Q: The target is the ethyl tert-butyl ether degradation protein EthD from Hirsutella, or possibly one domain of it.

Target sequence: MPAIVMITYARSPDLQFNHSHYYSTHMPLCNQKWAKYGFQSWDVVEMTEDSPYALMCVMRWTSMEAYQKAMQEEGAEIMADIKNFTNVRPVALKGTVKEQWSAGK

Starting minibinder: NPYTEDDVEELMEYIEEIIENAYEKIKSEVNDKEAGITKEDVKKMVKKLEKQLEKSVKEFFKGEAKKLEKIALKKMKKAMKKAKKKVKKLVQ

Predicted structure:
């Protein structure tokens, strides 16, 4: 079953976030490392002001097992890069897709 | 040196999650009668996991924080010792 993993960055007055590094280095590193593990897509979402999160990356995987294998085998370098764009420890929210619908096909 | 002890804590959270996921996978395979998994198969899985985690610690620090890397390796091996005890109980 497909999996969704949401990488959340909490909102706070002290939040530091380097968007340039995130888009030009961190996310391409994820693409490079995880291409062979069923990593399907991601969206980086700027959250609305009422959200407890400032930013969220929504990742889509062929399965939870694919995500877990990617993290186990190729996660360490990606984790090490986090301090290069933010002072926040992200929280990963994970789940499997049980039902889905799409408009327009 | 751009690393601090906070990075060791972050790395250990990642390692503990990997260990937990691996334990649950081993437990599931051991409980699956049709899988035919042996005690030796489980030992190989645990050995492979420990080698992968050692590689992960080294990749995280990239040789840039040898003191902190040694601390993380020691903590990882302690976590693996606990996991090995739990796994041994699964295959008794």
């Amino acid at each position: 079953m497909p999996a969704i993993v949401m990488i959340t960055y909490a909102r706070s007055p002290d939040l530091q976030f380097n968007h340039s590094h995130y888009y030009s280095t961190h996310m391409p590193l994820c693409n490079q490392k995880w291409a062979k593990y069923g990593f399907q897509s991601w969206d980086v979402v700027e959250m609305t002001e009422d959200s407890p999160y400032a930013l969220m990356c929504v990742m889509r995987w062929t399965s939870m097992e694919a995500y877990q294998k990617a993290m186990q085998e190729e996660g360490a370098e990606i984790m090490a890069d986090i301090k290069n764009f933010t002072n926040v420890r992200p929280v990963a929210l994970k789940g499997t897709v049980k039902e889905q619908w799409s408009a327009g096909k | 040196n751009p690393y601090t002890e906070d990075d060791v804590e972050e790395l250990m959270e990642y390692i503990e999650e990997i260990i937990e996921n691996a334990y649950e996978k081993i437990k599931s395979e051991v409980n699956d009668k049709e899988a035919g998994i042996t005690k030796e198969d489980v030992k190989k899985m645990v050995k492979k996991l420990e080698k992968q985690l050692e590689k992960s610690v080294k990749e995280f620090f990239k040789g840039e924080a040898k003191k902190l890397e040694k601390i993380a390796l020691k903590k990882m091996k302690k976590a693996m010792k606990k996991a090995k005890k739990k796994v041994k109980k699964l295959v008794q």

A: All structures and binding effects here are predicted rather than measured, so they may be mistaken.

Q: If K55R were adopted, would it be worth keeping for binding?

A: Not especially; predicted binding barely changes. Neither lysine nor arginine at this spot in the binder's second helix makes steady contact with the target. The binder's Asp6 loses its salt bridge to the target's Arg89, apparently at little cost. The starting design remains the parent.

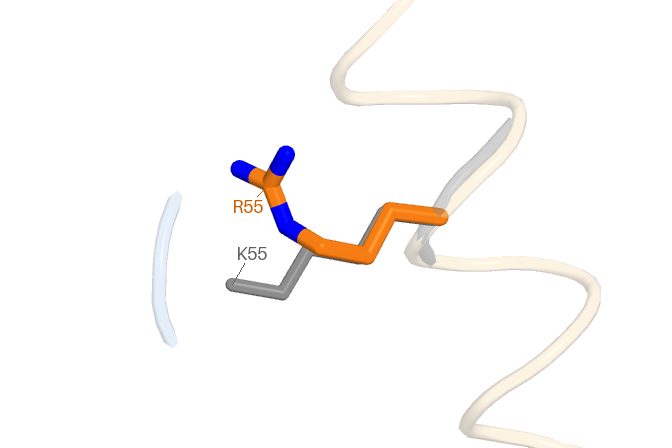
K55R, with no target residue near enough to draw; close-ups show the old side chain in gray, the new one in orange and target residues in blue. Each close-up shows one of several predicted models, with close polar atoms joined by dashes; the text counts only contacts that most of the models share.

Q: True or false: the E10F design would outperform the parent in binding the target.

A: True, it is predicted to outperform it. Glu10, in the binder's first helix, lies against the target's Arg89 and forms a salt bridge with it. Phe10 gives up that bridge but still rests on Arg89, and also reaches the target's Met79 and Ile82. Covering those nonpolar side chains with an aromatic ring is probably worth more than the charge pair. This design becomes the parent.

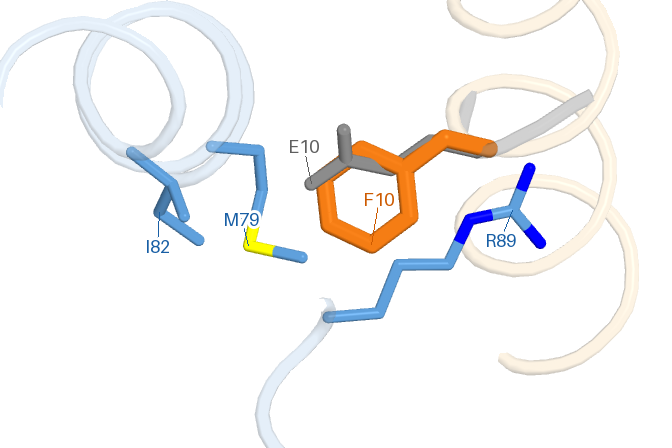
E10F with the target's Met79, Ile82 and Arg89.

Q: Is it correct to say that D6E+E13L+Q52S outperforms the new parent?

A: Incorrect; it is predicted to underperform by a wide margin. In the first helix, Asp6 has a salt bridge and a backbone hydrogen bond to the target's Arg89, whereas Glu6 only grazes the target's Lys83. Leu13 trades the salt bridge from Glu13 to Arg89 for packing against Arg89 and Met79. In the second helix, Ser52 hardly reaches the target's Gln72, which Gln52 lies against.

New polar contacts appear elsewhere, but the binder's Phe10 loses touch with Met79. Weakening the acidic group around Arg89 may be costly, though no single swap can be blamed. The parent stays.

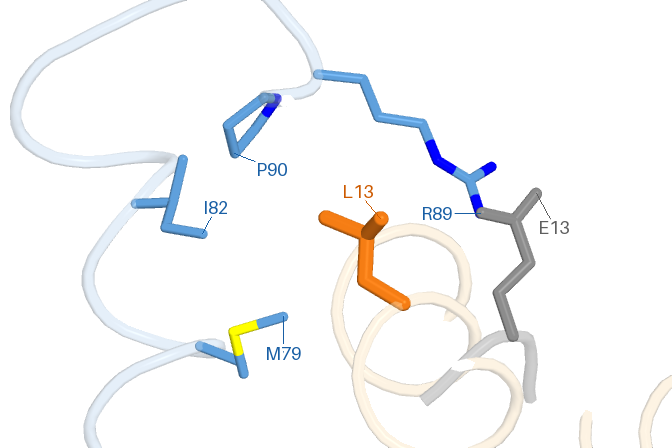
E13L with the target's Met79, Ile82, Arg89 and Pro90.

Q: What happens to binding when the binder carries F10N?

A: Predicted binding deteriorates, so Phe10 stays. Asn10 hydrogen-bonds to the target's Arg89 but leaves Met79 and Ile82 uncovered. The binder's Asp6 also loses its backbone hydrogen bond to Arg89, and Glu9 its salt bridge. With glutamate and asparagine both trailing phenylalanine, nonpolar packing seems to be what this position rewards.

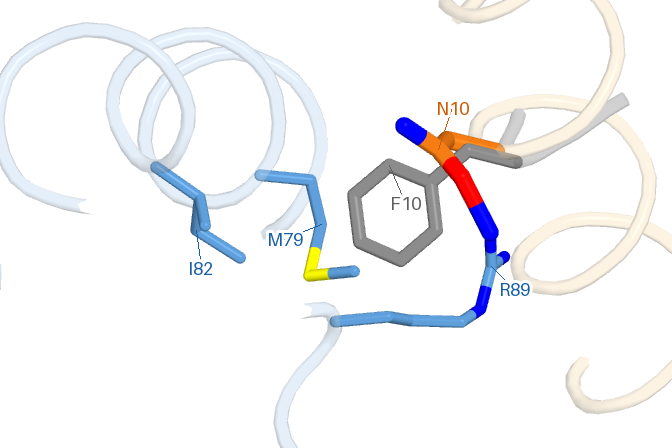
F10N with the target's Met79, Ile82 and Arg89.

Q: Would E59T be worth keeping?

A: Not especially; modelled binding is about the same. Glu59, in the second helix, only brushes the target's Ala76, while the shorter, uncharged Thr59 sits against Ala76 and Glu77. The binder's Asp7 gains a salt bridge to the target's Lys83, and its Lys62 stops packing against Glu77. These changes may offset one another, and the parent is unchanged.

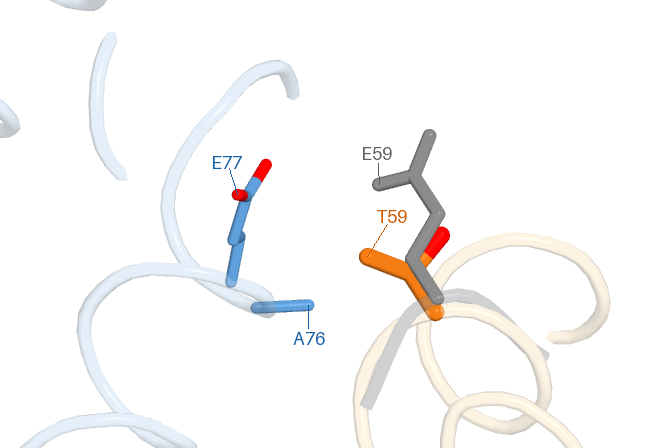
E59T with the target's Ala76 and Glu77.

Q: True or false: N21D would beat the parent.

A: False, the two are predicted to tie. Asn21, in the first helix, leans on the target's Gln68, and the similarly shaped aspartate does the same. Its added charge finds no new partner, which may be why little changes. The parent keeps Asn21.

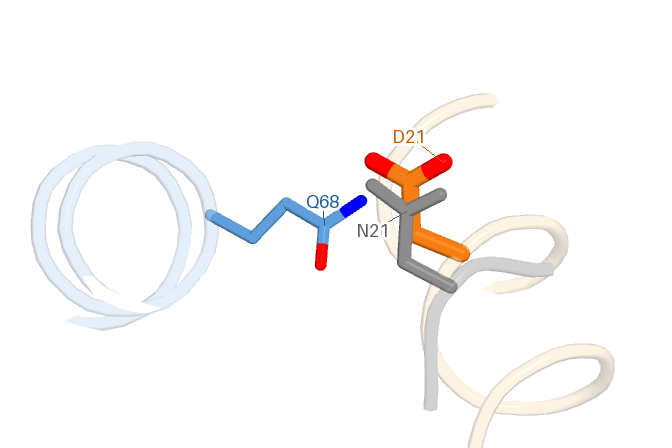
N21D with the target's Gln68.

Q: Is it correct that L49D outperforms the parent?

A: Incorrect; predicted performance is on par. Leu49, in the second helix, scarcely meets the target's Gln72, whereas Asp49 hydrogen-bonds to it. The binder's Gln52 adds a hydrogen bond to the Gln72 backbone, and Asp7 pairs with the target's Lys83. The extra polar contacts bring no clear benefit, so the swap is not carried forward.

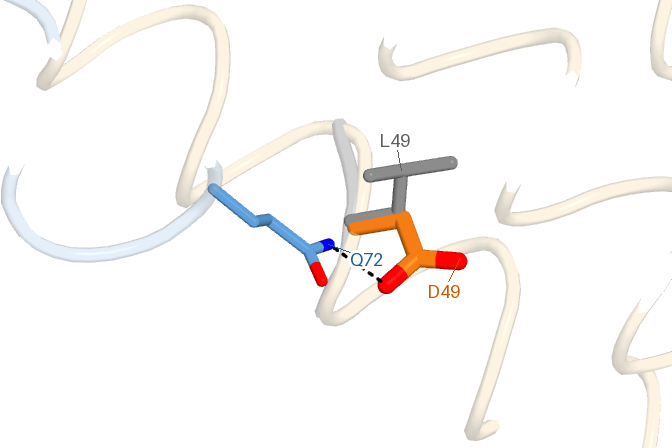
L49D with the target's Gln72.

Q: What happens to binding with I18Y+Q52N+K62N?

A: It is predicted to deteriorate sharply. Ile18, in the first helix, fits against the target's Met71 and Gln72, but the bulkier Tyr18 keeps only Gln72. Asn52 loses the contact that Gln52 has with Gln72. In a binder loop, Asn62 gives up the packing and salt bridge between Lys62 and the target's Glu77.

The binder's Tyr14 also slips off the target's Gly75 and Ala76, though it gains a hydrogen bond to the Gln72 backbone. A poorer fit along this target helix is a plausible cause, but the swaps cannot be judged separately here. None is kept.

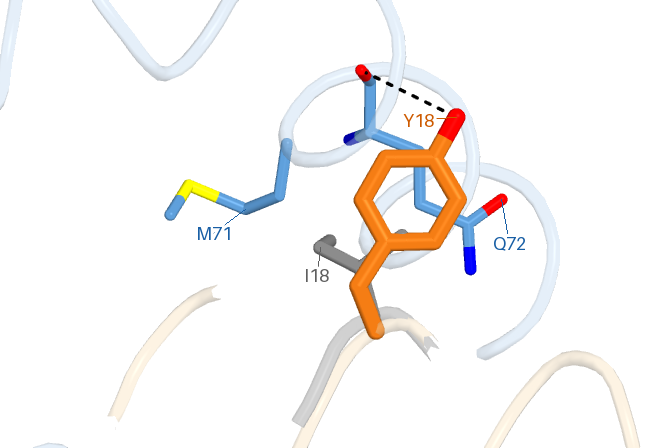
I18Y with the target's Met71 and Gln72.

Q: If E9D were adopted, would it help binding?

A: Not really; computed binding hardly moves. Glu9, in the first helix, forms a salt bridge with the target's Arg89, which the shorter aspartate only just reaches. The binder's Asp6 and Glu13 still pair with that arginine, and Asp7 gains a bridge to the target's Lys83, perhaps making the loss easy to absorb. The parent stands.

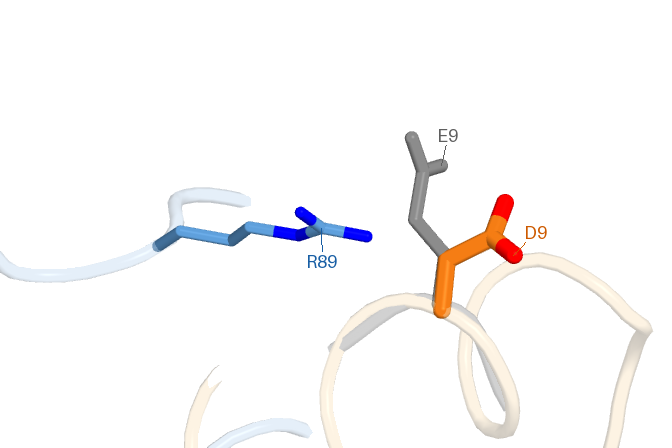
E9D with the target's Arg89.

Q: True or false: the F60L design would bind better than the parent.

A: False, it is expected to underperform. Phe60, in the second helix, covers the target's Met79 and Ala80. Leu60 keeps Met79 but meets Ala76 instead of Ala80. The binder's Glu9 and Glu13 lose their salt bridges to the target's Arg89, Ile18 leaves Met71, and Glu59 comes close to the like-charged Glu77 of the target.

Despite some new packing, including Phe10 against the target's Pro90, the smaller side chain seems to seat the binder less well. Phe60 is retained.

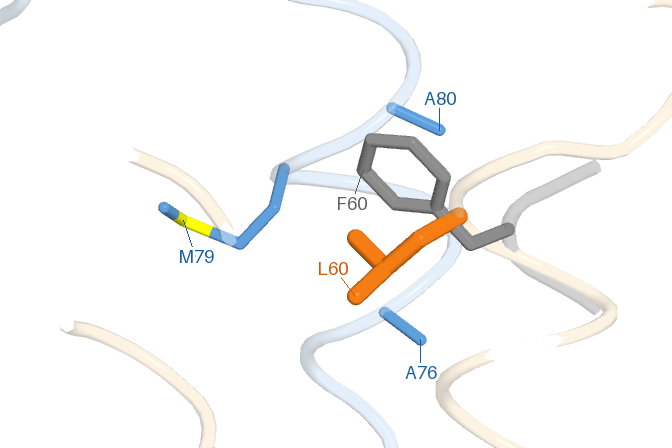
F60L with the target's Ala76, Met79 and Ala80.

Q: Is it correct to say that Q52K outperforms the parent?

A: Incorrect; the prediction puts them level. Gln52 rests against the target's Gln72, while Lys52 shifts to the neighboring Glu73, lying along it and hydrogen-bonding to its backbone. One long polar side chain appears to serve as well as the other, and the parent keeps glutamine.

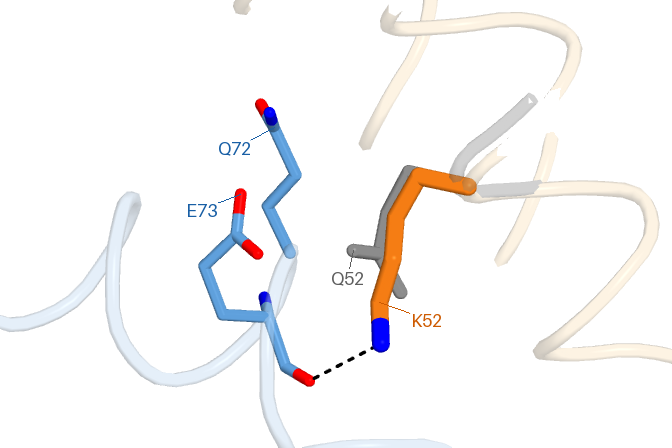
Q52K with the target's Gln72 and Glu73.

Q: What does F60V do to binding?

A: Binding is predicted to decline. Val60 touches the target's Ala76 and Ala80 but misses Met79, and the binder's Lys62 no longer packs against the target's Glu77. Leucine and valine each keep only part of what phenylalanine covers, suggesting that a large ring is useful for spanning Met79 and Ala80 together. Phe60 stays.

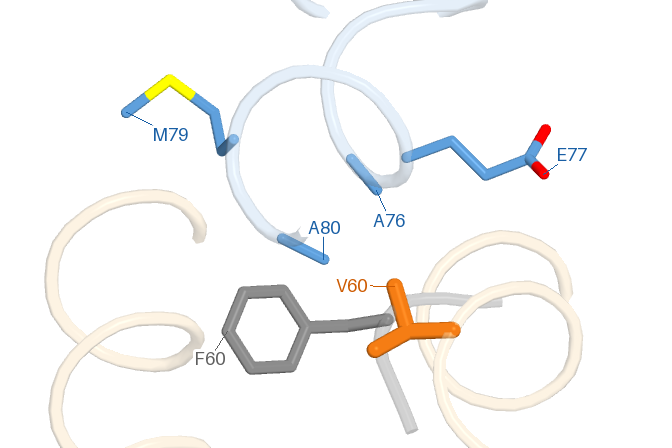
F60V with the target's Ala76, Glu77, Met79 and Ala80.

Q: Would K62A be worth adopting?

A: Not especially; predicted binding is nearly unchanged, and so the parent stays. Alanine at this loop position removes both the packing and the salt bridge with the target's Glu77. That pair therefore looks dispensable, perhaps because water competes well for both charges. Its loss alone is unlikely to explain the steep drop with I18Y+Q52N+K62N.

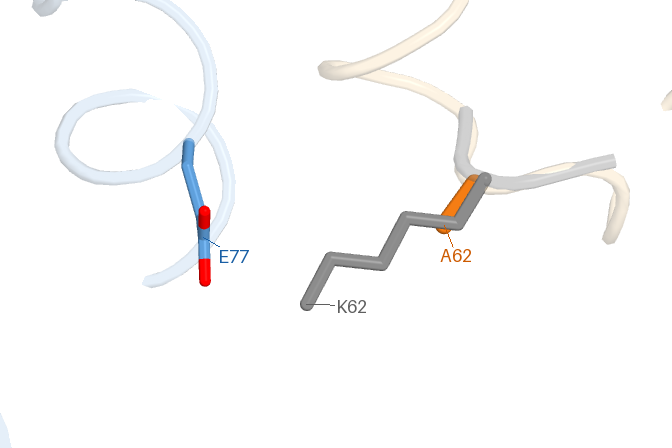
K62A with the target's Glu77.

Q: True or false: Y3E+Y14I+F60M would outperform the parent.

A: False, it is predicted to do far worse, and its position on the target is too uncertain to describe new contacts. In the parent, Tyr3 in the opening loop rests on the target's Lys83. Tyr14 in the first helix lies across the target's Met71, Gly75, Ala76 and Met79, hydrogen-bonding to the backbone of Met71 and Ala76. Phe60 covers Met79 and Ala80.

Isoleucine cannot make those side-chain hydrogen bonds, and every swap removes an aromatic ring. That may dismantle much of the interface, but each swap's share is unknown. All are dropped.

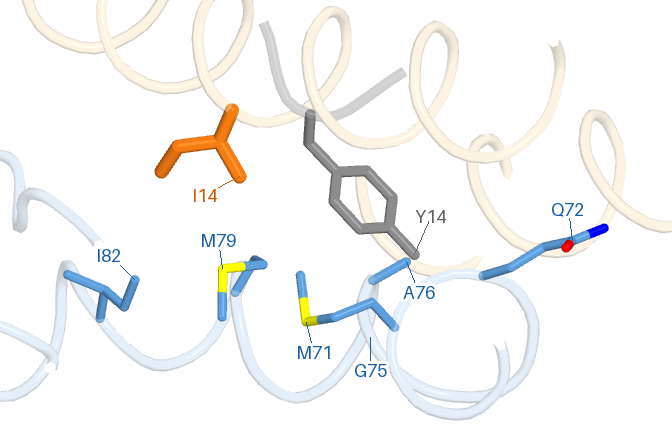
Y14I with the target's Met71, Gln72, Gly75, Ala76, Met79 and Ile82.

Q: Is it correct that the L49E design outperforms the parent?

A: Incorrect; its predicted binding is much weaker. Where Leu49 just skims the target's Gln72, Glu49 hydrogen-bonds to it, and the binder's Gln52 gains a hydrogen bond to the Gln72 backbone. Aspartate makes these same bonds and ties with the parent, so the contacts do not explain this drop. Leu49 remains.

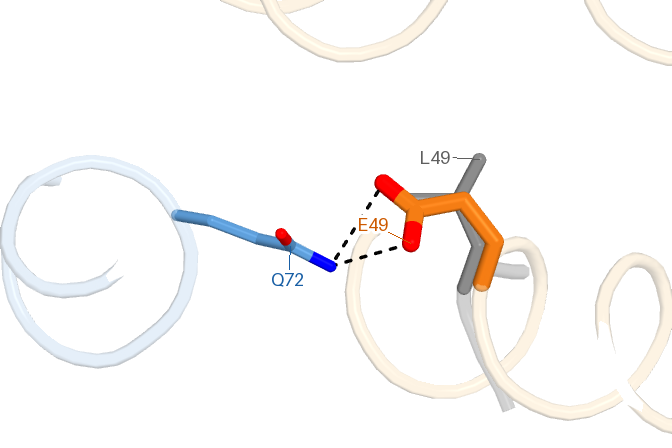
L49E with the target's Gln72.

Q: What happens to binding when the binder carries N1V+N21D+E59T?

A: Predicted binding improves, and this design becomes the parent. Asn1, at the tip of the opening loop, has no lasting target contact, whereas Val1 packs against the target's Lys83 and hydrogen-bonds to it through the backbone. Asp21 leans on the target's Gln68 as Asn21 does. Thr59 again settles against the target's Ala76 and Glu77, where Glu59 only brushes Ala76.

N21D and E59T each tie on their own, which makes the new Lys83 contact a tempting explanation. However, N1V is never seen alone, so the gain belongs to the combination.

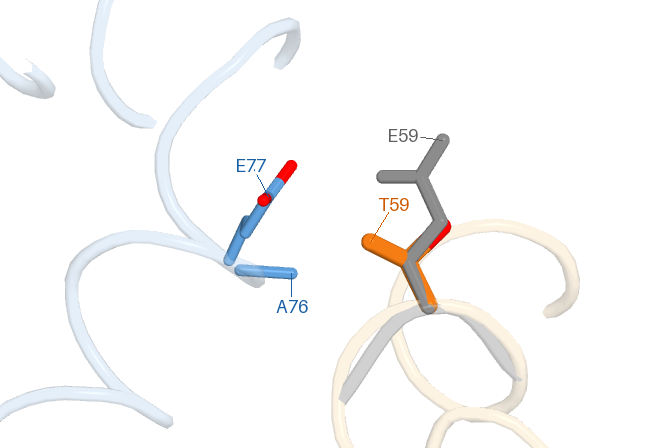
E59T with the target's Ala76 and Glu77.

Q: Which design is best overall?

A: The one carrying N1V+E10F+N21D+E59T. It is predicted to bind far better than the starting design, with a confidently modelled interface.

Final sequence: VPYTEDDVEFLMEYIEEIIEDAYEKIKSEVNDKEAGITKEDVKKMVKKLEKQLEKSVKTFFKGEAKKLEKIALKKMKKAMKKAKKKVKKLVQ

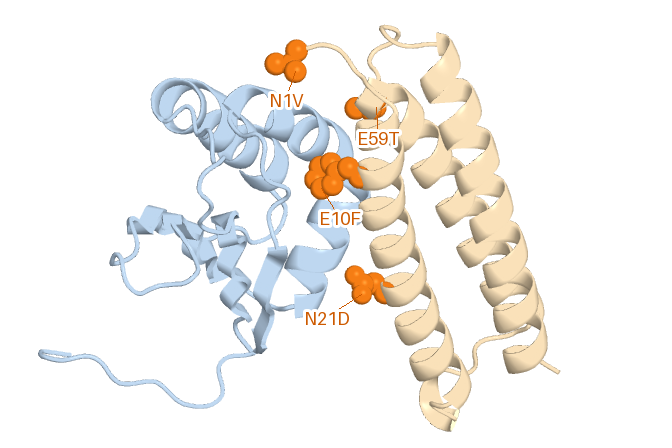
The whole final complex, with the target in pale blue, the binder in pale orange and the side chains that differ from the start as orange spheres.

Q: What does this target want from a binder?

A: The predictions favor large aromatic side chains around the target's Met79. The clearest evidence is for the binder's Phe10, against Met79, Ile82 and Arg89, and Phe60, across Met79 and Ala80. The binder's Tyr14, with its hydrogen bonds to the target backbone, and Ile18, against Met71 and Gln72, also look worth preserving, although they change only alongside other swaps.

Around that core, the favored design places acidic residues at binder positions 6, 9 and 13 near the target's Arg89, and Glu17 by the target's Lys94. Val1 and Tyr3 meet the target's Lys83, and Thr59 meets Ala76 and Glu77. Binder positions 9, 21, 52, 55 and 62 tolerate the single swaps tried.

The predictions argue against glutamate or asparagine at binder position 10, smaller aliphatic side chains at 60, glutamate at 49, and removing several interface contacts at once. An extra hydrogen bond or salt bridge is not by itself a sign of better predicted binding.